Designing a nanobody against a tail fiber assembly protein

The target is a tail fiber assembly protein, or possibly one domain of it: MIYFSATTGGFYPQEWKEEYLATGSWPDDALLLTKKEQTKYWKHVPATGKMLGVMKGRPVWLDIPPLPAPHGDTLAALARRHRDAFIKTTDSITVIDYSIDDSPLTDTQRAELTATRAAYRAWPTVENWPRVELPELPQWLLIEAVNQGYIVPDWPPVV

Its site combines helices, short strands and loops, with aromatic, aliphatic and charged side chains on offer. The binder is a nanobody that starts as: QVQLVESGGGSVQAGGSLRLSCAASGTTFSNFNMGWFRQAPGKEREGVAALYTRIGTTYYADSVKGRFTVSLDNAKNTVYLQMNSLKPEDTALYYCAAMFANFPSPLRPEKYDYWGQGTQVTVSA

The two are predicted to dock like this:
């Protein structure tokens, strides 16, 4: 026997009910599926373009709404936010006395830092921007940027 | 037939970051609840993170809380595991998994219906 919750949009097998109660995760609105509903929805992969939804507290196959493509102006603004996040987060690494494990940056590391920040500042001028990948980071700089709070973005978005 | 494929594994130094991706063929992730699992050599498979996709609730193992973030991008039909501040003990084969039900213990593997083949993450000291 399989229950469904409209609130969670999920399925709840009765055979696990003791575990649900022990963890406090049995939904208050659990409804037993009919045999037809169980045959149609339980453990069935939806057809292409369909998703599981809820109508009147019951499972239903819905059309997946198309996501709007980001407009050029909006996409450019998001790209600049990613560039600015890198620059802002790496500002602390540019200070003259920055050290890793009590050792100053090597001349090579400082040159890579400068070049990478320059590439990020010039990124909006590259061909096909803003739908291009962010400039690559040397591995040591990626580690230090993340340690300073940098979150690696997922870019570019899929059309 | 649902197939899950992980990518984004690799080698990094301690303190580094990686982002794992899990793509599904044949369906959308909005129809499943998702989990990330890992198995180090000589150890049992353990739950790392989980996402109940329809309600957005996330779960994390204590060992990764604050460092790892699970997310879903519906536009790309991809689940991510962002792994920050990596440690040598995070070295493992990482698996993406999916289940139909809202399993009450989503970091335990036994009720997951579909599994990927895994992607290796190696963190050097």

Numbering is sequential along each chain and follows no antibody scheme. At the outset, the binder's CDR3 loop lies against target residues around Trp16 and Trp42, CDR1 meets Val45 and Pro46, and CDR2 reaches Thr8 and Gly9. All structures and binding outcomes here are computed, not measured. Each step alters the parent sequence, meaning the best design so far, and is compared with it.

1. Swapping in tyrosine in place of Phe103, in CDR3, is predicted to make the nanobody a stronger binder. The ring keeps its contact with target Trp16 and adds Pro13, suggesting a fuller fit to this patch. Elsewhere, binder Lys76 meets target Asp154. The substitution is kept.

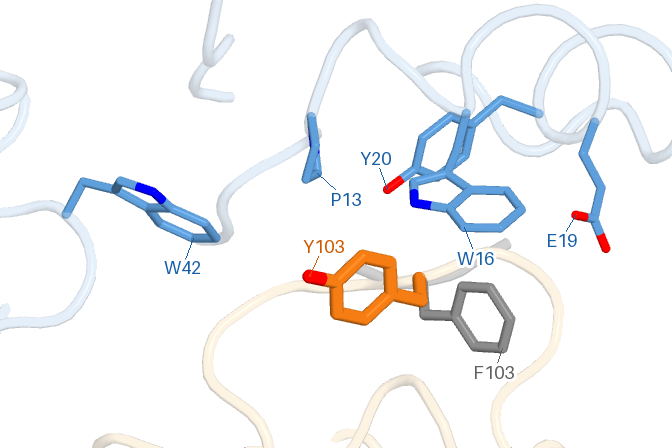
Tyrosine (orange) in place of Phe103 (gray), with target Pro13, Trp16 and Trp42 (blue). Dashes in these pictures mark polar contacts in a single prediction; the discussion ignores those that don't recur across predictions.

2. Introduced together, serine in place of Gly26, lysine in place of Arg54 and phenylalanine in place of Tyr114 produce a predicted gain in binding. Ser26 in CDR1 makes no lasting contact. Lys54 in CDR2 retains the hydrogen bond to the backbone of target Leu52 but gives up the one to Gly9. Phe114 in CDR3 rests on target Val45, which tyrosine only grazed, while binder Phe100 gains Val45 and binder Asn31 gains target Met51. Better nonpolar packing may be responsible, though no substitution is isolated. All three are kept.

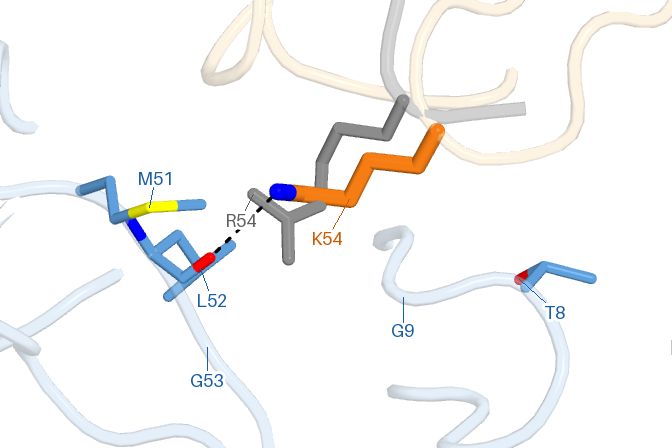
Lysine in place of Arg54, with target Thr8, Gly9 and Leu52.

3. As modelled, leucine in place of Thr28, in CDR1, is a loss for binding. Threonine skims target Met51 and Ile64, whereas leucine settles against Ile64. However, binder Phe100 leaves target Trp42, and binder Lys111 loses a salt bridge to target Glu19, which may outweigh the local gain. The parent sequence stands.

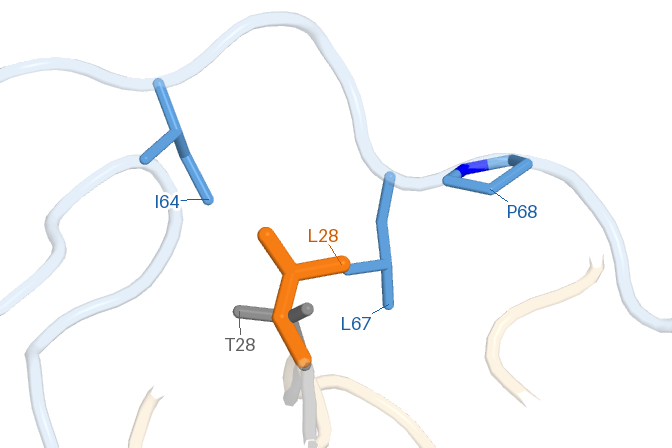
Leucine in place of Thr28, with target Ile64, Leu67 and Pro68, the old binder overlaid on the new pose.

4. Leucine in place of Thr28, now with leucine in place of Phe29 and serine in place of Asn31, renders the binder stickier in the prediction. Leu28 this time nestles among target Met51, Ile64 and Leu67, a good match for an aliphatic side chain. Position 29 still has no steady contact, and Ser31 keeps target Pro46 while releasing Met51 and the Leu52 backbone. In the binder's framework, Val5 gains target Ala77 and Leu78, and Gln117 gains Arg81. The Lys111 bridge is again lost, so that alone is unlikely to explain step 3. The accompanying substitutions perhaps let CDR1 seat the leucine better, and all three carry forward.

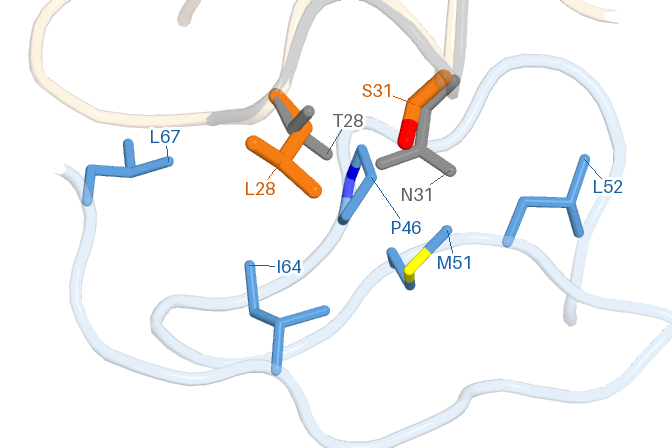
Serine in place of Asn31 and leucine in place of Thr28, with target Pro46, Met51, Ile64 and Leu67, the old binder overlaid on the new pose.

5. Assuming the binder acquires tyrosine in place of Lys111, in CDR3, the complex is expected to be much more stable. Both residues touch target Trp16, but a ring plausibly offers the indole a broader, more rigid partner. Binder Arg108 also comes against Trp16, and binder Asp113 recovers its initial salt bridge with target Lys43. Tyr111 joins the parent sequence.

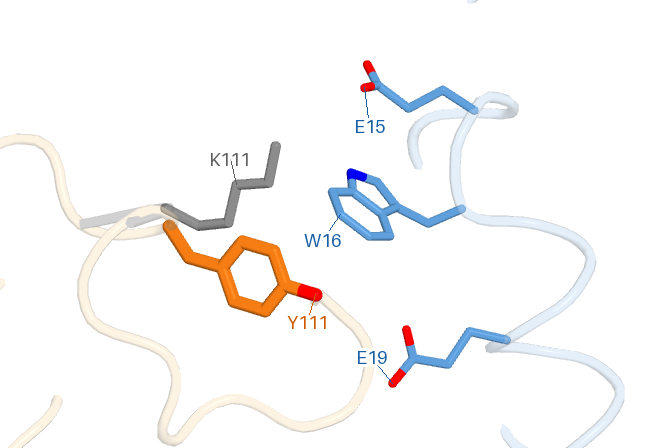
Tyrosine in place of Lys111, with target Glu15, Trp16 and Glu19.

6. Putting glycine in place of Asn102, in CDR3, is predicted to leave a far weaker binder. Backbone hydrogen bonds to target Phe11 and Tyr20 survive, but the side chain's packing and hydrogen bond with target Tyr12 vanish. Glycine may also loosen the loop. New hydrogen bonds from binder Tyr52 to target Thr8 and Tyr12 evidently do not compensate, and Asn102 stays.

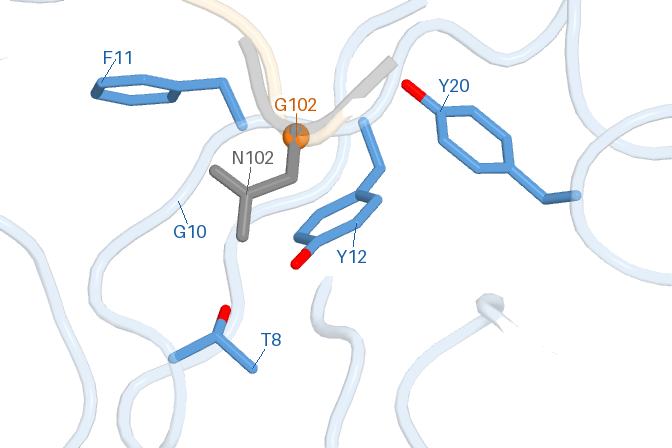
Glycine in place of Asn102, with target Phe11, Tyr12 and Tyr20.

7. Introduced into the parent sequence, serine in place of Thr27, tyrosine in place of Ala101 and asparagine in place of Pro104 produce a large computed loss in binding. The variant cannot be placed reliably on the target. In the parent, Thr27 is peripheral, Ala101 fits against target Phe11, Pro13 and Trp42, and Pro104 against Trp16, Glu19 and Tyr20. Crowding at 101 or lost rigidity at 104 could be the cause. None is kept.

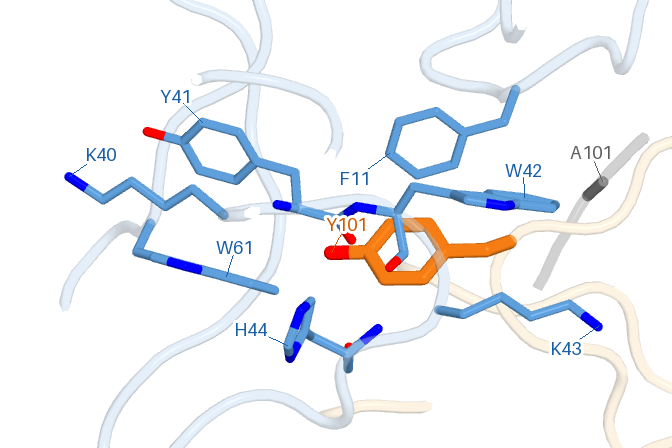
Tyrosine in place of Ala101, overlaid on the earlier pose, with target Phe11, Trp42 and Lys43.

8. By the calculation, glycine in place of Ile55, glycine in place of Asn102 and proline in place of Tyr111 are a heavy loss for binding. No trustworthy arrangement of the complex emerges. The original side chains meet target Thr8, Tyr12 and Trp16, respectively. Gly102 is already costly alone, but the others' shares are unknown. The set is dropped.

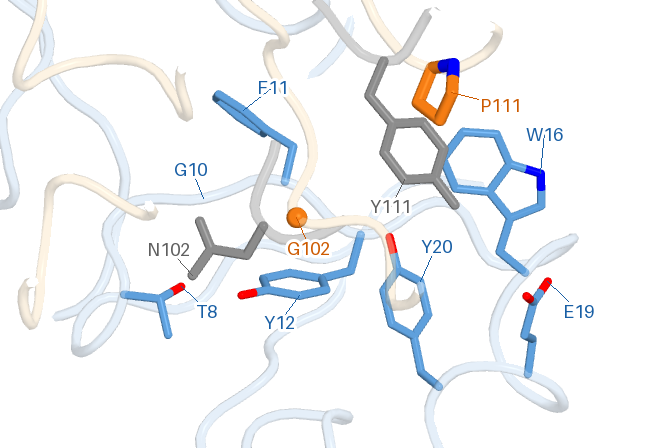
Glycine in place of Asn102 and proline in place of Tyr111, with target Phe11, Tyr12 and Trp16.

9. Arginine in place of Tyr111 renders the modelled binder less sticky. It maintains contact with target Trp16 and forms a salt bridge to Glu19, but binder Arg108 loses both of those partners, and the bridge from binder Asp113 to target Lys43 breaks. The arginines may compete, so the new bridge merely displaces an old one. Tyr111 stays.

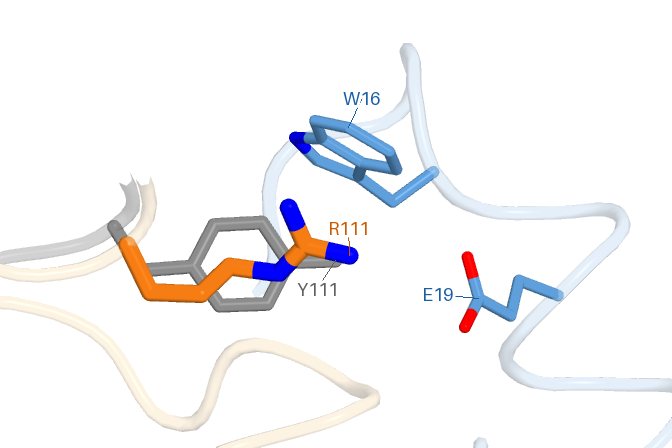
Arginine in place of Tyr111, with target Trp16 and Glu19.

10. If CDR1 acquires histidine in place of Thr27, phenylalanine in place of Leu28 and leucine in place of Phe32, the complex is predicted to be about as stable as before. The binder shifts, and His27 touches target Ile64 and hydrogen-bonds to Asp154. Phe28 trades leucine's patch for target Pro46, Leu32 largely withdraws from Val45 and Pro46, and binder Val5 leaves the helix bearing target Ala77. Gains and losses seem to cancel, and the parent sequence is retained.

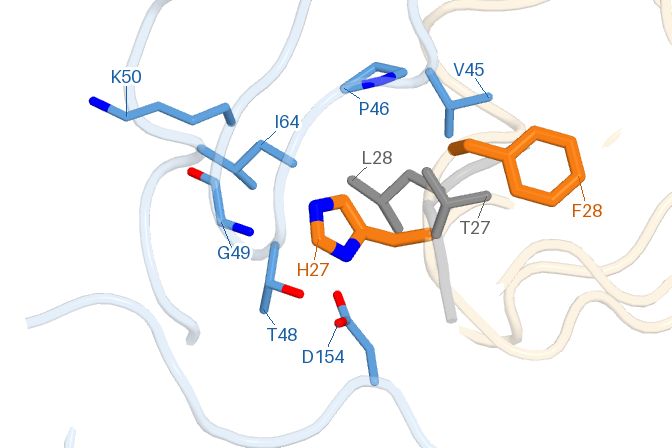
Phenylalanine in place of Leu28 and histidine in place of Thr27, with target Pro46, Ile64 and Asp154, the old binder overlaid on the new pose.

11. Swapping in glycine in place of Tyr111 is expected to leave the binder much weaker. The position no longer reaches target Trp16, and binder Phe32 and Ala101 lose target Pro46 and Phe11, respectively. Covering Trp16 appears to matter, with a ring doing it better than lysine or arginine and glycine not at all. The substitution is discarded.

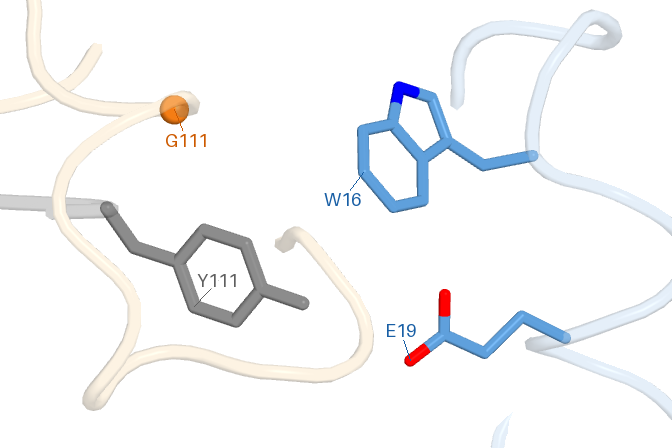
Glycine in place of Tyr111, with target Trp16 and Glu19.

12. Together, isoleucine in place of Ser31, alanine in place of Pro104 and glutamate in place of Arg108 produce a steep predicted loss in binding. The resulting structure is too uncertain to read contacts from. Glutamate might repel target Glu19, the arginine's former partner. Alanine offers less surface than proline, and isoleucine could crowd the spot where the parent's Ser31 now hydrogen-bonds to the backbone of target Leu52. None carries forward.

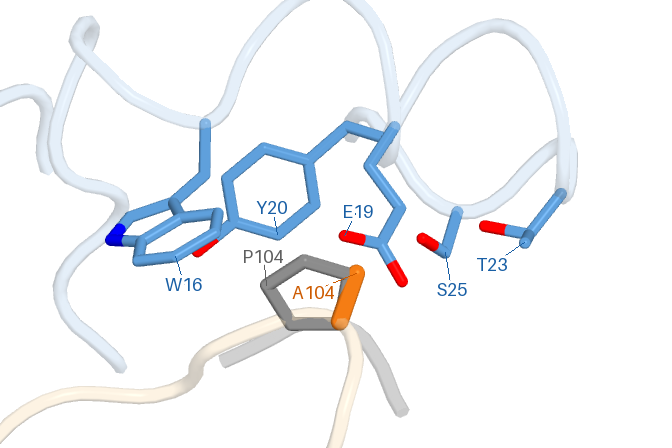
Alanine in place of Pro104, overlaid on the earlier pose, with target Trp16, Glu19 and Tyr20.

13. As computed, valine in place of Phe100, in CDR3, is a major loss for binding. Phenylalanine spans target Trp42, Lys43, His44 and Val45, while valine reaches only Trp42 and Lys43. Hydrophobicity alone is apparently insufficient without the size to cover this loop. Phe100 stays.

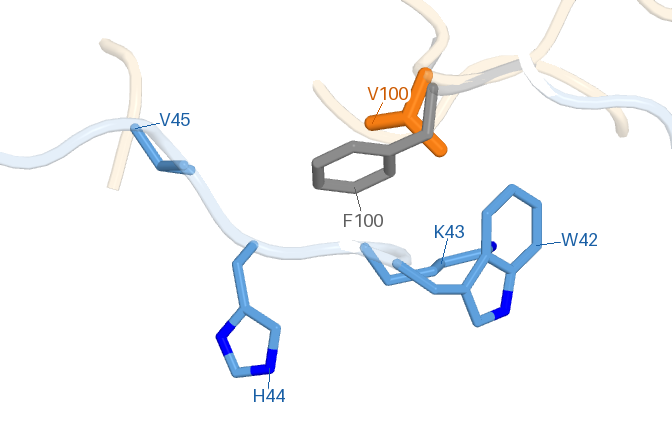
Valine in place of Phe100, with target Trp42, Lys43, His44 and Val45.

14. Serine in place of Asn102 makes the binder less sticky in the prediction. It preserves the backbone hydrogen bonds and still touches target Tyr12, but no longer hydrogen-bonds to it. The penalty is milder than for glycine, suggesting that both packing and the amide's hydrogen bond count, although binder Arg108 and Asp113 also lose target Trp16 and Lys43. Asn102 is retained.

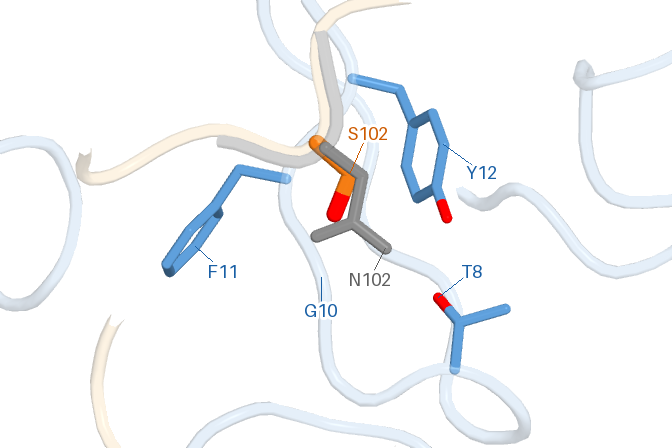
Serine in place of Asn102, with target Phe11 and Tyr12.

15. Given asparagine in place of Leu28, glutamate in place of Ser30 and threonine in place of Pro104, the complex is expected to be far less stable. No dependable binding geometry is found. Asparagine would suit leucine's nonpolar patch poorly, glutamate would bring charge near target Met51, and threonine lacks proline's ring. These possible causes cannot be separated, and the parent sequence stands.

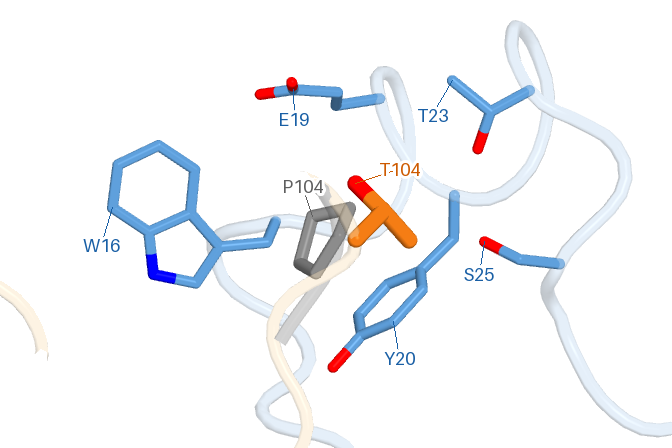
Threonine in place of Pro104, overlaid on the earlier pose, with target Trp16, Glu19 and Tyr20.

16. Swapping in lysine in place of Tyr103 is predicted to give a much weaker binder. Lysine holds on to target Trp16 but loses Pro13, and binder Phe32, Ala101 and Arg108 shed contacts too. A flexible, charged chain probably cannot fill this space as a ring does. Tyr103 stays.

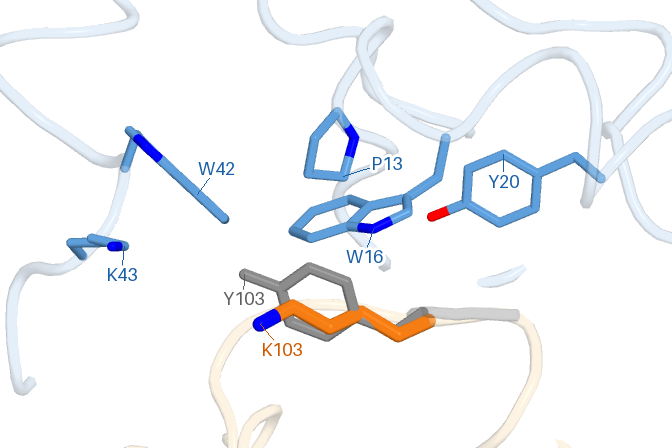
Lysine in place of Tyr103, with target Pro13, Trp16 and Trp42.

The best design overall comes from step 5 and is predicted to bind far better than the start: QVQLVESGGGSVQAGGSLRLSCAASSTLLSSFNMGWFRQAPGKEREGVAALYTKIGTTYYADSVKGRFTVSLDNAKNTVYLQMNSLKPEDTALYYCAAMFANYPSPLRPEYYDFWGQGTQVTVSA

It carries Ser26, Leu28, Leu29, Ser31, Lys54, Tyr103, Tyr111 and Phe114, and its interface is modelled with confidence.

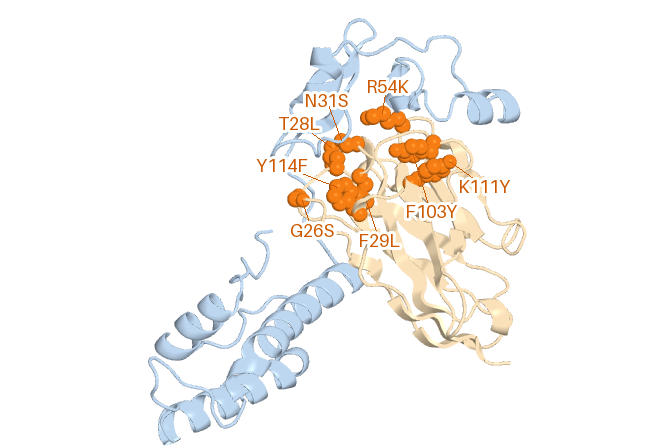
The final complex, with the target pale blue, the binder pale orange and side chains that differ from the start as orange spheres.

For this target, the predictions favor an interface carried by CDR3: tyrosines at binder positions 103 and 111 against target Trp16, a large ring at 100 along the Trp42 loop, and asparagine at 102 hydrogen-bonding to target Tyr12. With less certainty, because the evidence comes from combined substitutions, they favor a small residue at 101, proline at 104 and arginine at 108 opposite target Glu19. Leucine at 28 suits the target's Met51, Ile64 and Leu67 patch when binder Leu29 and Ser31 accompany it. The predictions argue against trading the rings at 100, 103 and 111 for small or charged side chains, shortening the side chain at 102, or adding a salt bridge at the expense of existing ones.